Redesigning an antibody Fv against the cold shock-like protein CspE

The target, CspE from Priestia: MSKHKGTVKSFNQSKGSGSITPEDGSKEVFVHSNAIDHEEYKNLSEGQKVEFEIQEGAKGPSAIKVHPVD

The starting heavy and light variable domains: VH: EVQLQESGPSLVKPSQTLSLTCSVTGDSITNDHWSWIRKFPGNKLEYMGYIDSDGDTYYHPSLKSRISITRDTSKNQYYLQLNSVTTEDTATYYCASLFDFVWGAGTTVTVSS VL: DIVLTQSPATLSVTPGDSVSLSCRASQSVRNELHWYQQKSHESPRLLIKYASDLESGIPSRFSGSGSGTDFTLSINSVETEDFGMYFCQQDAEFPMTFGGGTKLEIK

This is the structural model for those sequences.
Amino acid sequence: MSKHKGTVKSFNQSKGSGSITPEDGSKEVFVHSNAIDHEEYKNLSEGQKVEFEIQEGAKGPSAIKVHPVD
Amino acid sequence: EVQLQESGPSLVKPSQTLSLTCSVTGDSITNDHWSWIRKFPGNKLEYMGYIDSDGDTYYHPSLKSRISITRDTSKNQYYLQLNSVTTEDTATYYCASLFDFVWGAGTTVTVSS
Amino acid sequence: DIVLTQSPATLSVTPGDSVSLSCRASQSVRNELHWYQQKSHESPRLLIKYASDLESGIPSRFSGSGSGTDFTLSINSVETEDFGMYFCQQDAEFPMTFGGGTKLEIK
Repeated sequence: MSKHKGTVKSFNQSKGSGSITPEDGSKEVFVHSNAIDHEEYKNLSEGQKVEFEIQEGAKGPSAIKVHPVD
Repeated sequence: EVQLQESGPSLVKPSQTLSLTCSVTGDSITNDHWSWIRKFPGNKLEYMGYIDSDGDTYYHPSLKSRISITRDTSKNQYYLQLNSVTTEDTATYYCASLFDFVWGAGTTVTVSS
Repeated sequence: DIVLTQSPATLSVTPGDSVSLSCRASQSVRNELHWYQQKSHESPRLLIKYASDLESGIPSRFSGSGSGTDFTLSINSVETEDFGMYFCQQDAEFPMTFGGGTKLEIK
């Protein structure tokens, strides 16, 4: 179980994708709106703080189970 | 809007190196991962590899000894080199953005004497 | 390598028919399965991403379903412009792989 914290670097709402900068200084991870674990919102904003898990895949690391934190 | 365009020779002789260029407009190549894909006669598609936003490369194991993907961020271009080609490398070659799913128009390369 | 097996290889239909195309993965690809259409002398066009997400600009008669190993592309009321090749592609595990394709042709 690997919970990570990070800050949204960018999110393109029309494409539903963006990237997150992890707090631990590891590589940026990609995020798609289908990975957002929040019923009210499927979008992220630049600078938003989030928790997430990292899924390794053929395209490199991606964020899953993404949700906002304060 | 991201657009990709392949360029390079349409005919390459066996044992030579196939070299292709992908020109990217509408986004910086540091913002996505960038692929080369080829389609053989008979409609079989093969994913050859990609260069990530940091410049690291990932190659199909069957091509690893012969393939090189590089980029020039100042020209917003990335490149394919495939060494020691044979007639079995005859295909249409595509460049593509990995996370945007945008493909170039493709360039047909024939390997023949 | 993850093998994607598409069936049928060829599907002959009359415009107006509804069809389903199958893609089976040799191991789970979760939802990392994408569908492309390729017409003669054109580059592939993304139809469905992440198993079920319809790409912007693609007609709503296209839909995708499935997860894990079994995936379906559905076309409600095929139109004449829909004839061509359809490919599935996975990016859950490297190397990324494509299915062998289904040719949708006029009966």

The site covered target strand residues S10, N12, S17 to S19, V29, F30, P61 and S62, along with loop residues K15, K27, E28 and G57 to G60. Initially, binder aspartates paired with target K15, K27 and K59, and both chains gathered around target A58 and K59. Numbering is sequential along each chain. All structures and binding outcomes here were computed, and none was tested experimentally.

The first candidate was heavy D100E + light R30Y + light F94M. Heavy D100 formed a salt bridge with target K15, light R30 hydrogen-bonded to target Q55, and light F94 rested against target A58. It came out behind the starting design in the prediction. The glutamate and methionine preserved their contacts, but the tyrosine let go of Q55, and light D91 lost a backbone hydrogen bond to A58. Those losses may have contributed.

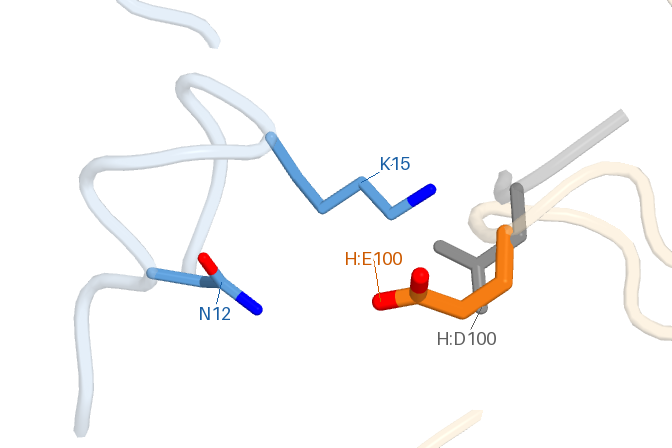
Heavy D100E near target N12 and K15, with the old side chain gray, the new one orange and target residues blue. Dashes in these pictures mark polar contacts in a single prediction; the text counts only contacts that most of the models share.

Next came heavy D56H + heavy F99L + light Y50D. Heavy D56 paired with target K27, heavy F99 lay against target F30 and K59, and light Y50 touched target H32 and hydrogen-bonded to K59. The combination was predicted to diminish binding. Leucine retained the phenylalanine's partners, but histidine only grazed K27 and the new aspartate found no lasting partner. Giving up a charge pair and the tyrosine's contacts together probably hurt.

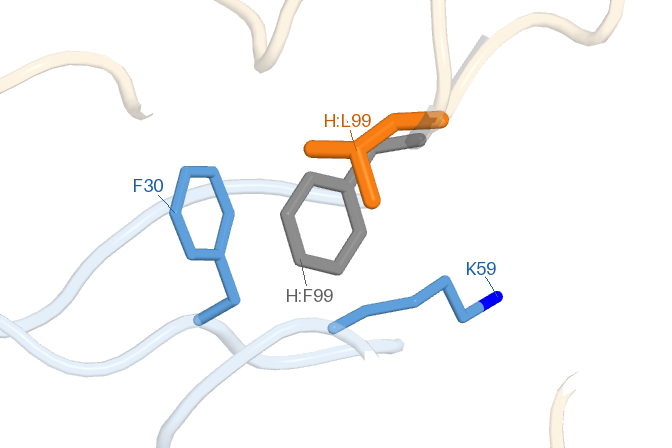
Heavy F99L beside target F30 and K59.

Heavy S53L + light R30N changed a serine with no consistent target contact and the arginine bonded to target Q55. This was a better predicted binder and became the current lead. The pose shifted, and the leucine settled against target S19, E28, V29 and F30, while heavy V2 and D27 reached target K15 and D27 hydrogen-bonded to target N12. The asparagine held nothing, and some light-chain contacts with target H32 and A58 disappeared. Covering a partly hydrophobic patch with leucine plausibly outweighed those losses, although neither substitution was tested alone.

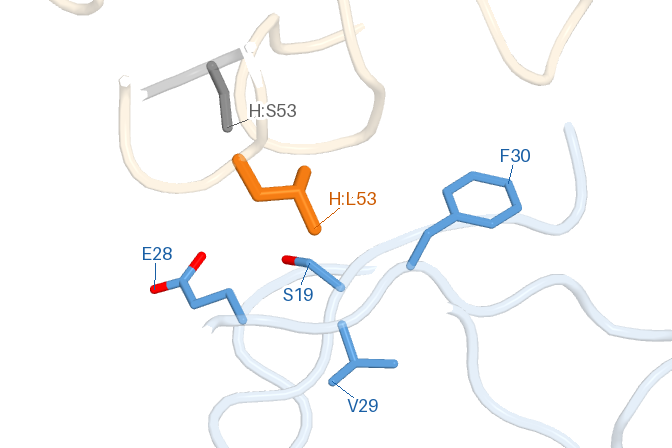
Heavy S53L with target S19, E28, V29 and F30.

In heavy D52T + light D53E, the heavy aspartate had paired with target K27, while the light one had no regular partner. The predicted effect was negative. Neither new side chain engaged the target, heavy D54 also lost its bridge to K27, and heavy L53 slipped off target S19. This wider loosening may have mattered more than any single bond.

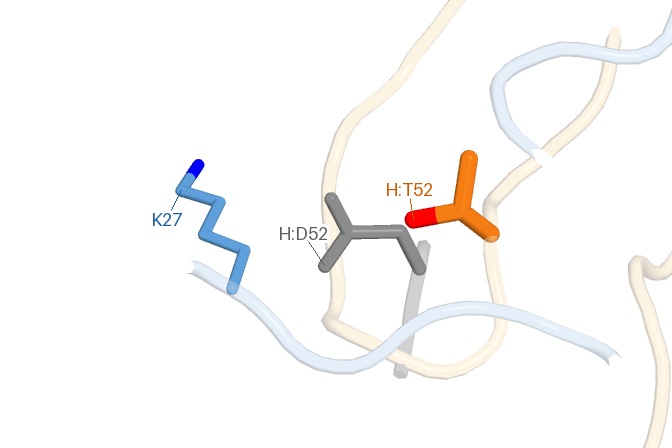
Heavy D52T next to target K27.

Heavy Y58R + light M96L replaced a tyrosine that skimmed target K27 and a methionine lying against target K59. The pair was predicted to be harmless, with no clear gain, and the current lead stayed. Arginine hydrogen-bonded to the backbone of target A58, but heavy Y50 lost its own bond there, leucine only brushed A58, and heavy D100 lost its bridge to target K15. Gains and losses apparently cancelled.

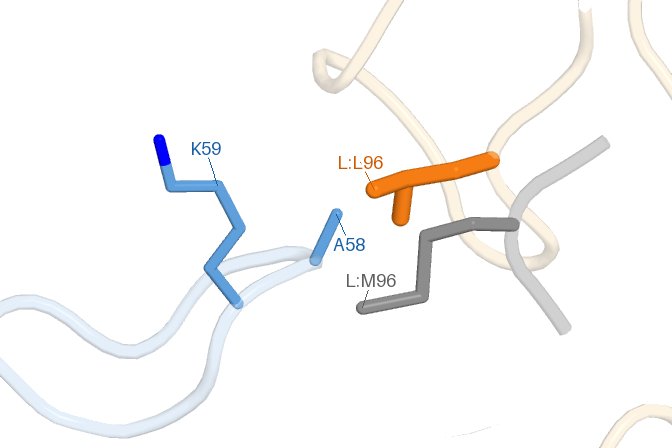
Light M96L near target A58 and K59.

The following candidate was heavy N31D + heavy Y50W + heavy F99Y. Heavy N31 hydrogen-bonded to target S10 and touched G18, heavy Y50 bonded to the backbone of target A58 and G60, and heavy F99 contacted target F30 and K59. It was a poorer predicted binder. The aspartate added a hydrogen bond to target S19, and the new tyrosine added one to the K59 backbone. Tryptophan, however, lay against K59 without the old backbone bonds, perhaps because it lacks tyrosine's hydroxyl. Heavy D27 also lost its bond to target N12.

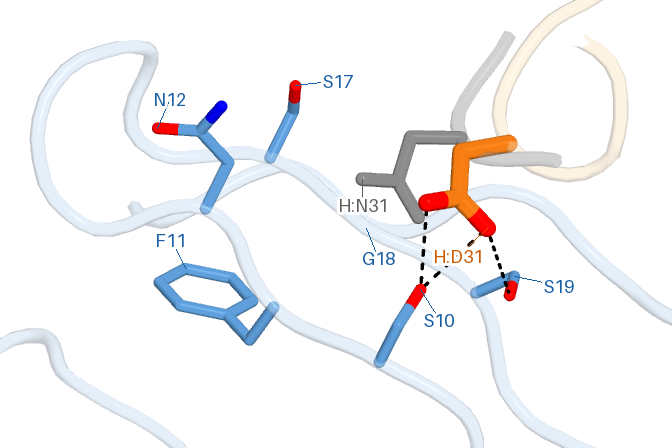
Heavy N31D with target S10, F11, N12, S17, G18 and S19.

Heavy D56P + heavy L98M altered an aspartate paired with target K27 and a leucine against target K59. This came out far behind in the prediction. Both replacements still touched those lysines, but proline could not form the salt bridge. Heavy V2 and D27 lost their hold around target N12 and K15, despite new bonds to target K9 and K59 elsewhere. Proline's rigid backbone may have disturbed the loop as well.

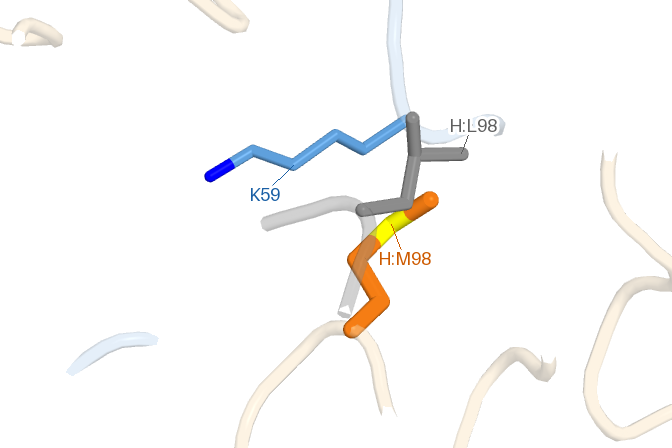
Heavy L98M beside target K59.

Heavy L53S + light E32M + light D91E involved the leucine on the target V29 and F30 patch, a glutamate then without a steady partner, and an aspartate paired with target K59. Together they were predicted to diminish binding sharply. The longer acid kept the K59 bridge and methionine skimmed target Q55 and G57, but serine left the patch almost untouched. The pose moved, and heavy D27 and N31 lost contacts with target N12, K15 and S10. Leucine had probably helped hold the lead's orientation.

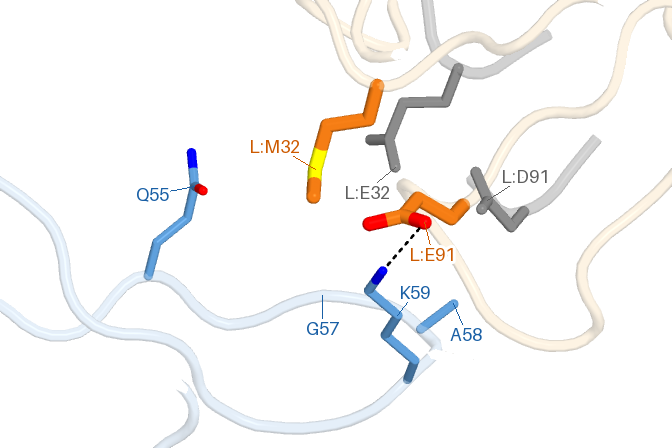
Light D91E and light E32M with target Q55, G57, A58 and K59.

Then came heavy D52S + light D53E + light A92Y. Heavy D52 bridged to target K27, light D53 sat free, and light A92 grazed target A58. The set was predicted to be harmful. Serine dropped the bridge, and the other replacements made only glancing contact. The pose shifted, adding contacts at target K59 but pulling heavy V2 and D27 from target N12 and K15, which may explain the setback.

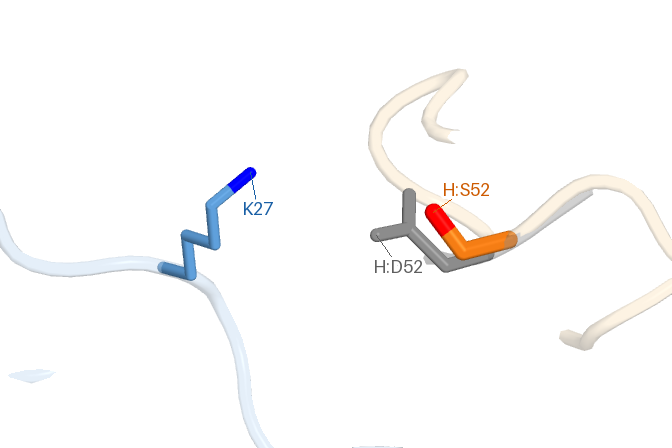
Heavy D52S near target K27.

Heavy G26Y + heavy H33T + heavy F99N replaced a glycine whose backbone bonded to target N12, a histidine bonded to the target K59 backbone, and the ring against target F30 and K59. The predicted effect was negative. Asparagine still touched F30 and hydrogen-bonded to K59, but tyrosine found no partner and threonine scarcely reached K59. Contacts from heavy V2 and D27 vanished again, so the damage was probably spread over both ends of the site.

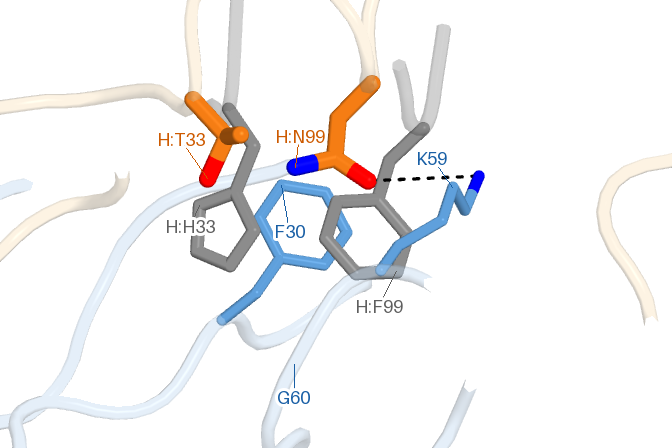
Heavy F99N and heavy H33T with target F30, K59 and G60.

In heavy Y50E + heavy F101L, the tyrosine had lain against target K59 and bonded to the backbone on either side, while the phenylalanine only brushed K59. This was a much poorer predicted binder. The complex could not be placed reliably, so no new contacts could be read. Exchanging a well-seated ring for a flexible acid was a plausible cause, but the second substitution could not be excluded.

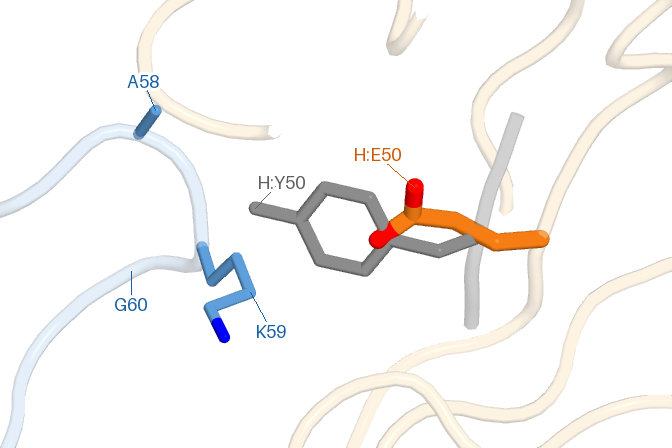
Heavy Y50E with target A58, K59 and G60.

Heavy D52T + heavy Y58R + heavy L98T changed the aspartate paired with target K27, the tyrosine skimming it, and the leucine against target K59. The candidate came out ahead in the prediction and took over as the current lead. Heavy T52 made no lasting contact, R58 bonded to the target A58 backbone, and T98 stayed against K59. Heavy H33 and Y50 closed onto target G60, and light F94 regained A58. A smaller residue at heavy 98 may have let this loop sit more snugly, though no candidate isolated it. Heavy D52 and D54 both lost their K27 bridges, which were evidently dispensable in this setting.

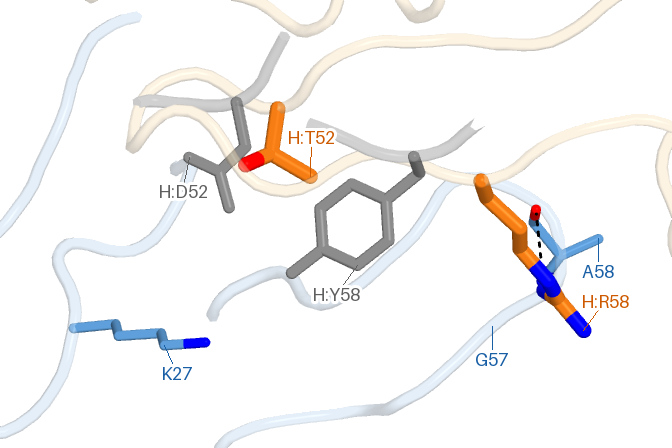
Heavy Y58R and heavy D52T near target K27, G57 and A58.

Heavy D32Y + heavy L53V + heavy R58K followed. The aspartate paired with target K15, the leucine covered target E28, V29 and F30, and the arginine bonded to the target A58 backbone. The predicted effect was strongly negative. Tyrosine lay against target S17 and F30, the shorter valine no longer reached E28, and lysine held nothing. Heavy D27 also lost its K15 bridge, and new hydrogen bonds elsewhere probably could not repay stripping these charge partners from K15.

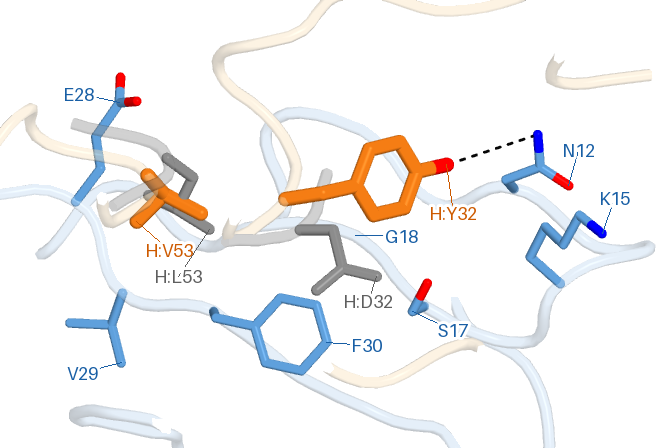
Heavy L53V and heavy D32Y with target N12, K15, S17, G18, E28, V29 and F30.

In heavy D54S + heavy F101R + light M96L, the aspartate had touched target K27 while sitting near the like-charged target E28. The phenylalanine had grazed target K59, and the methionine had contacted target A58 and K59. The trio was predicted to boost binding and became the current lead. Serine kept the K27 contact without the negative charge, so relief of repulsion was a reasonable explanation. The contacts did not account for the rest: arginine brought a positive charge near K59, leucine hardly met A58, and heavy Y50 and R58 lost their bonds to the A58 backbone.

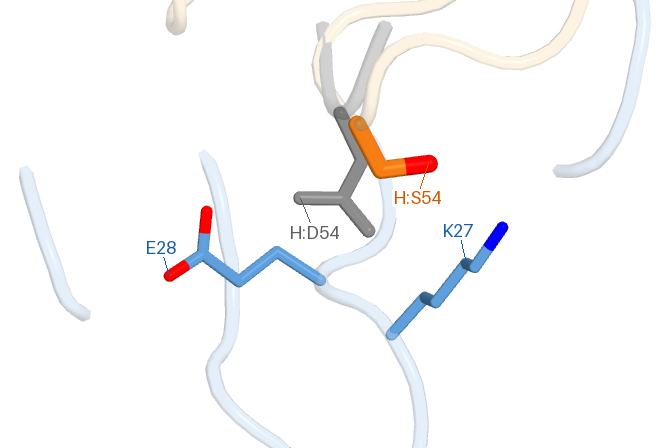
Heavy D54S beside target K27 and E28.

Heavy G26A + heavy Y50N + light E93T changed residues that lightly brushed target N12 (heavy G26) and A58 (light E93), plus the tyrosine lying against target K59 and G60 and bonded to the G60 backbone. It came out behind in the prediction. Alanine and threonine remained peripheral. Asparagine bonded to the K59 backbone but lost the ring's close fit, which seemed the likeliest cost, even though heavy H33 and R58 gained backbone bonds nearby.

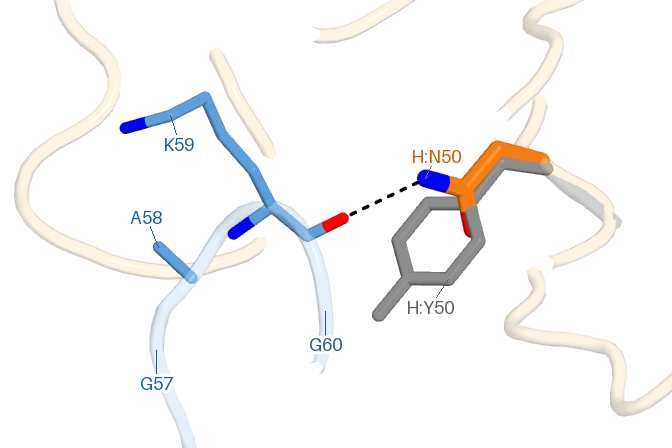
Heavy Y50N with target G57, A58, K59 and G60.

Heavy N31T + heavy Y50L + heavy L53G replaced the asparagine bonded to target S10, the tyrosine on target K59 and G60, and the leucine spanning target S19 and E28 to F30. This was predicted to be very harmful. Threonine traded S10 for bonds to target K15 and S17, the new leucine touched only K59, and glycine left its patch bare. Losing so much closely fitted surface probably dominated.

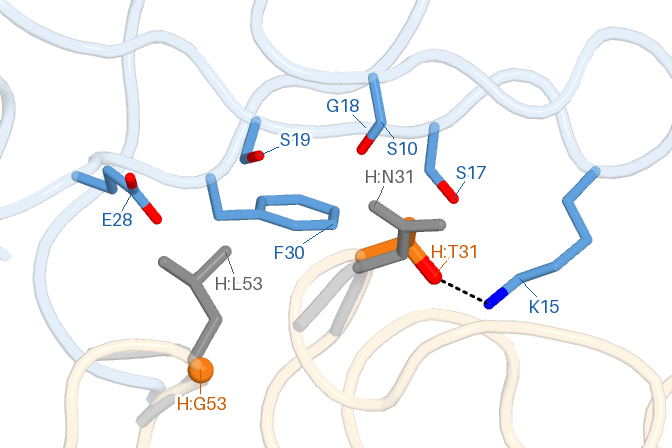
Heavy N31T and heavy L53G with target S10, K15, S17, G18, S19, E28 and F30.

Heavy L53S + heavy R58T + light D91E altered the same leucine, an arginine now only skimming target G57 and A58, and the aspartate paired with target K59. It was a far poorer predicted binder. Glutamate preserved the bridge, threonine made no lasting contact, and serine merely grazed target E28 and F30. Heavy H33 also lost its K59 backbone bond. The uncovered patch was again the main suspect, although both serine reversions also carried light D91E.

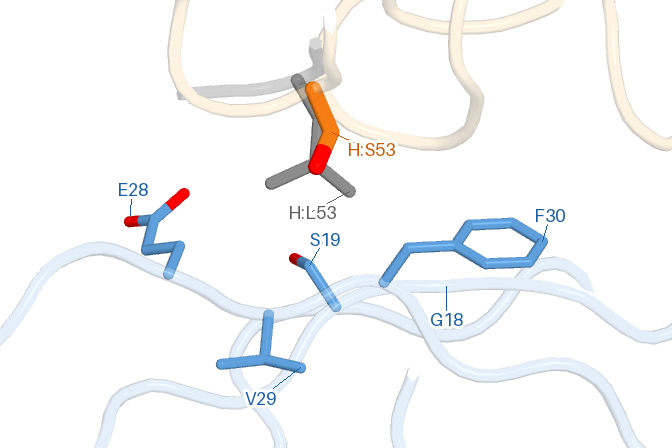
Heavy L53S with target G18, S19, E28, V29 and F30.

The best design therefore carried heavy D52T + S53L + D54S + Y58R + L98T + F101R and light R30N + M96L. It came out far ahead of the start in the prediction, with a confidently modelled interface.

Its sequences: VH: EVQLQESGPSLVKPSQTLSLTCSVTGDSITNDHWSWIRKFPGNKLEYMGYITLSGDTRYHPSLKSRISITRDTSKNQYYLQLNSVTTEDTATYYCASTFDRVWGAGTTVTVSS VL: DIVLTQSPATLSVTPGDSVSLSCRASQSVNNELHWYQQKSHESPRLLIKYASDLESGIPSRFSGSGSGTDFTLSINSVETEDFGMYFCQQDAEFPLTFGGGTKLEIK

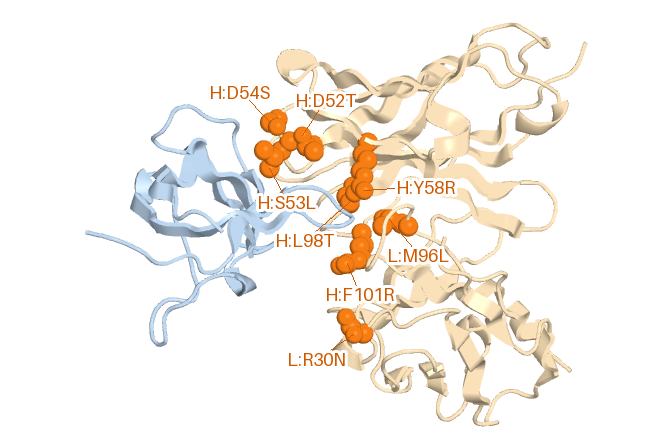
The whole final complex, with the target pale blue, the binder pale orange and side chains that differ from the start as orange spheres.

Since substitutions always came in groups, the preferences at single positions remain inferences. The predictions favor leucine at heavy 53 to cover target S19, E28, V29 and F30, as every candidate that shrank it fell far behind. They favor tyrosine at heavy 50, supplying a ring and a hydroxyl to target K59 and G60. The rest of that target loop suits heavy H33, a compact T98 and F99, which also reaches target F30, with light F94 on target A58.

The predictions also favor acids facing the target's lysines: heavy D27, D32 and D100 at K15, heavy D56 at K27, and light D91 at K59. Heavy N31 and D27 add hydrogen bonds to target S10 and N12. More acid is not always better, since heavy 52 could do without one and a neutral serine suited heavy 54, beside target E28. The changes to avoid are those that uncover the hydrophobic patch, replace heavy Y50, or give up the hold on target N12 and K15 for scattered hydrogen bonds elsewhere.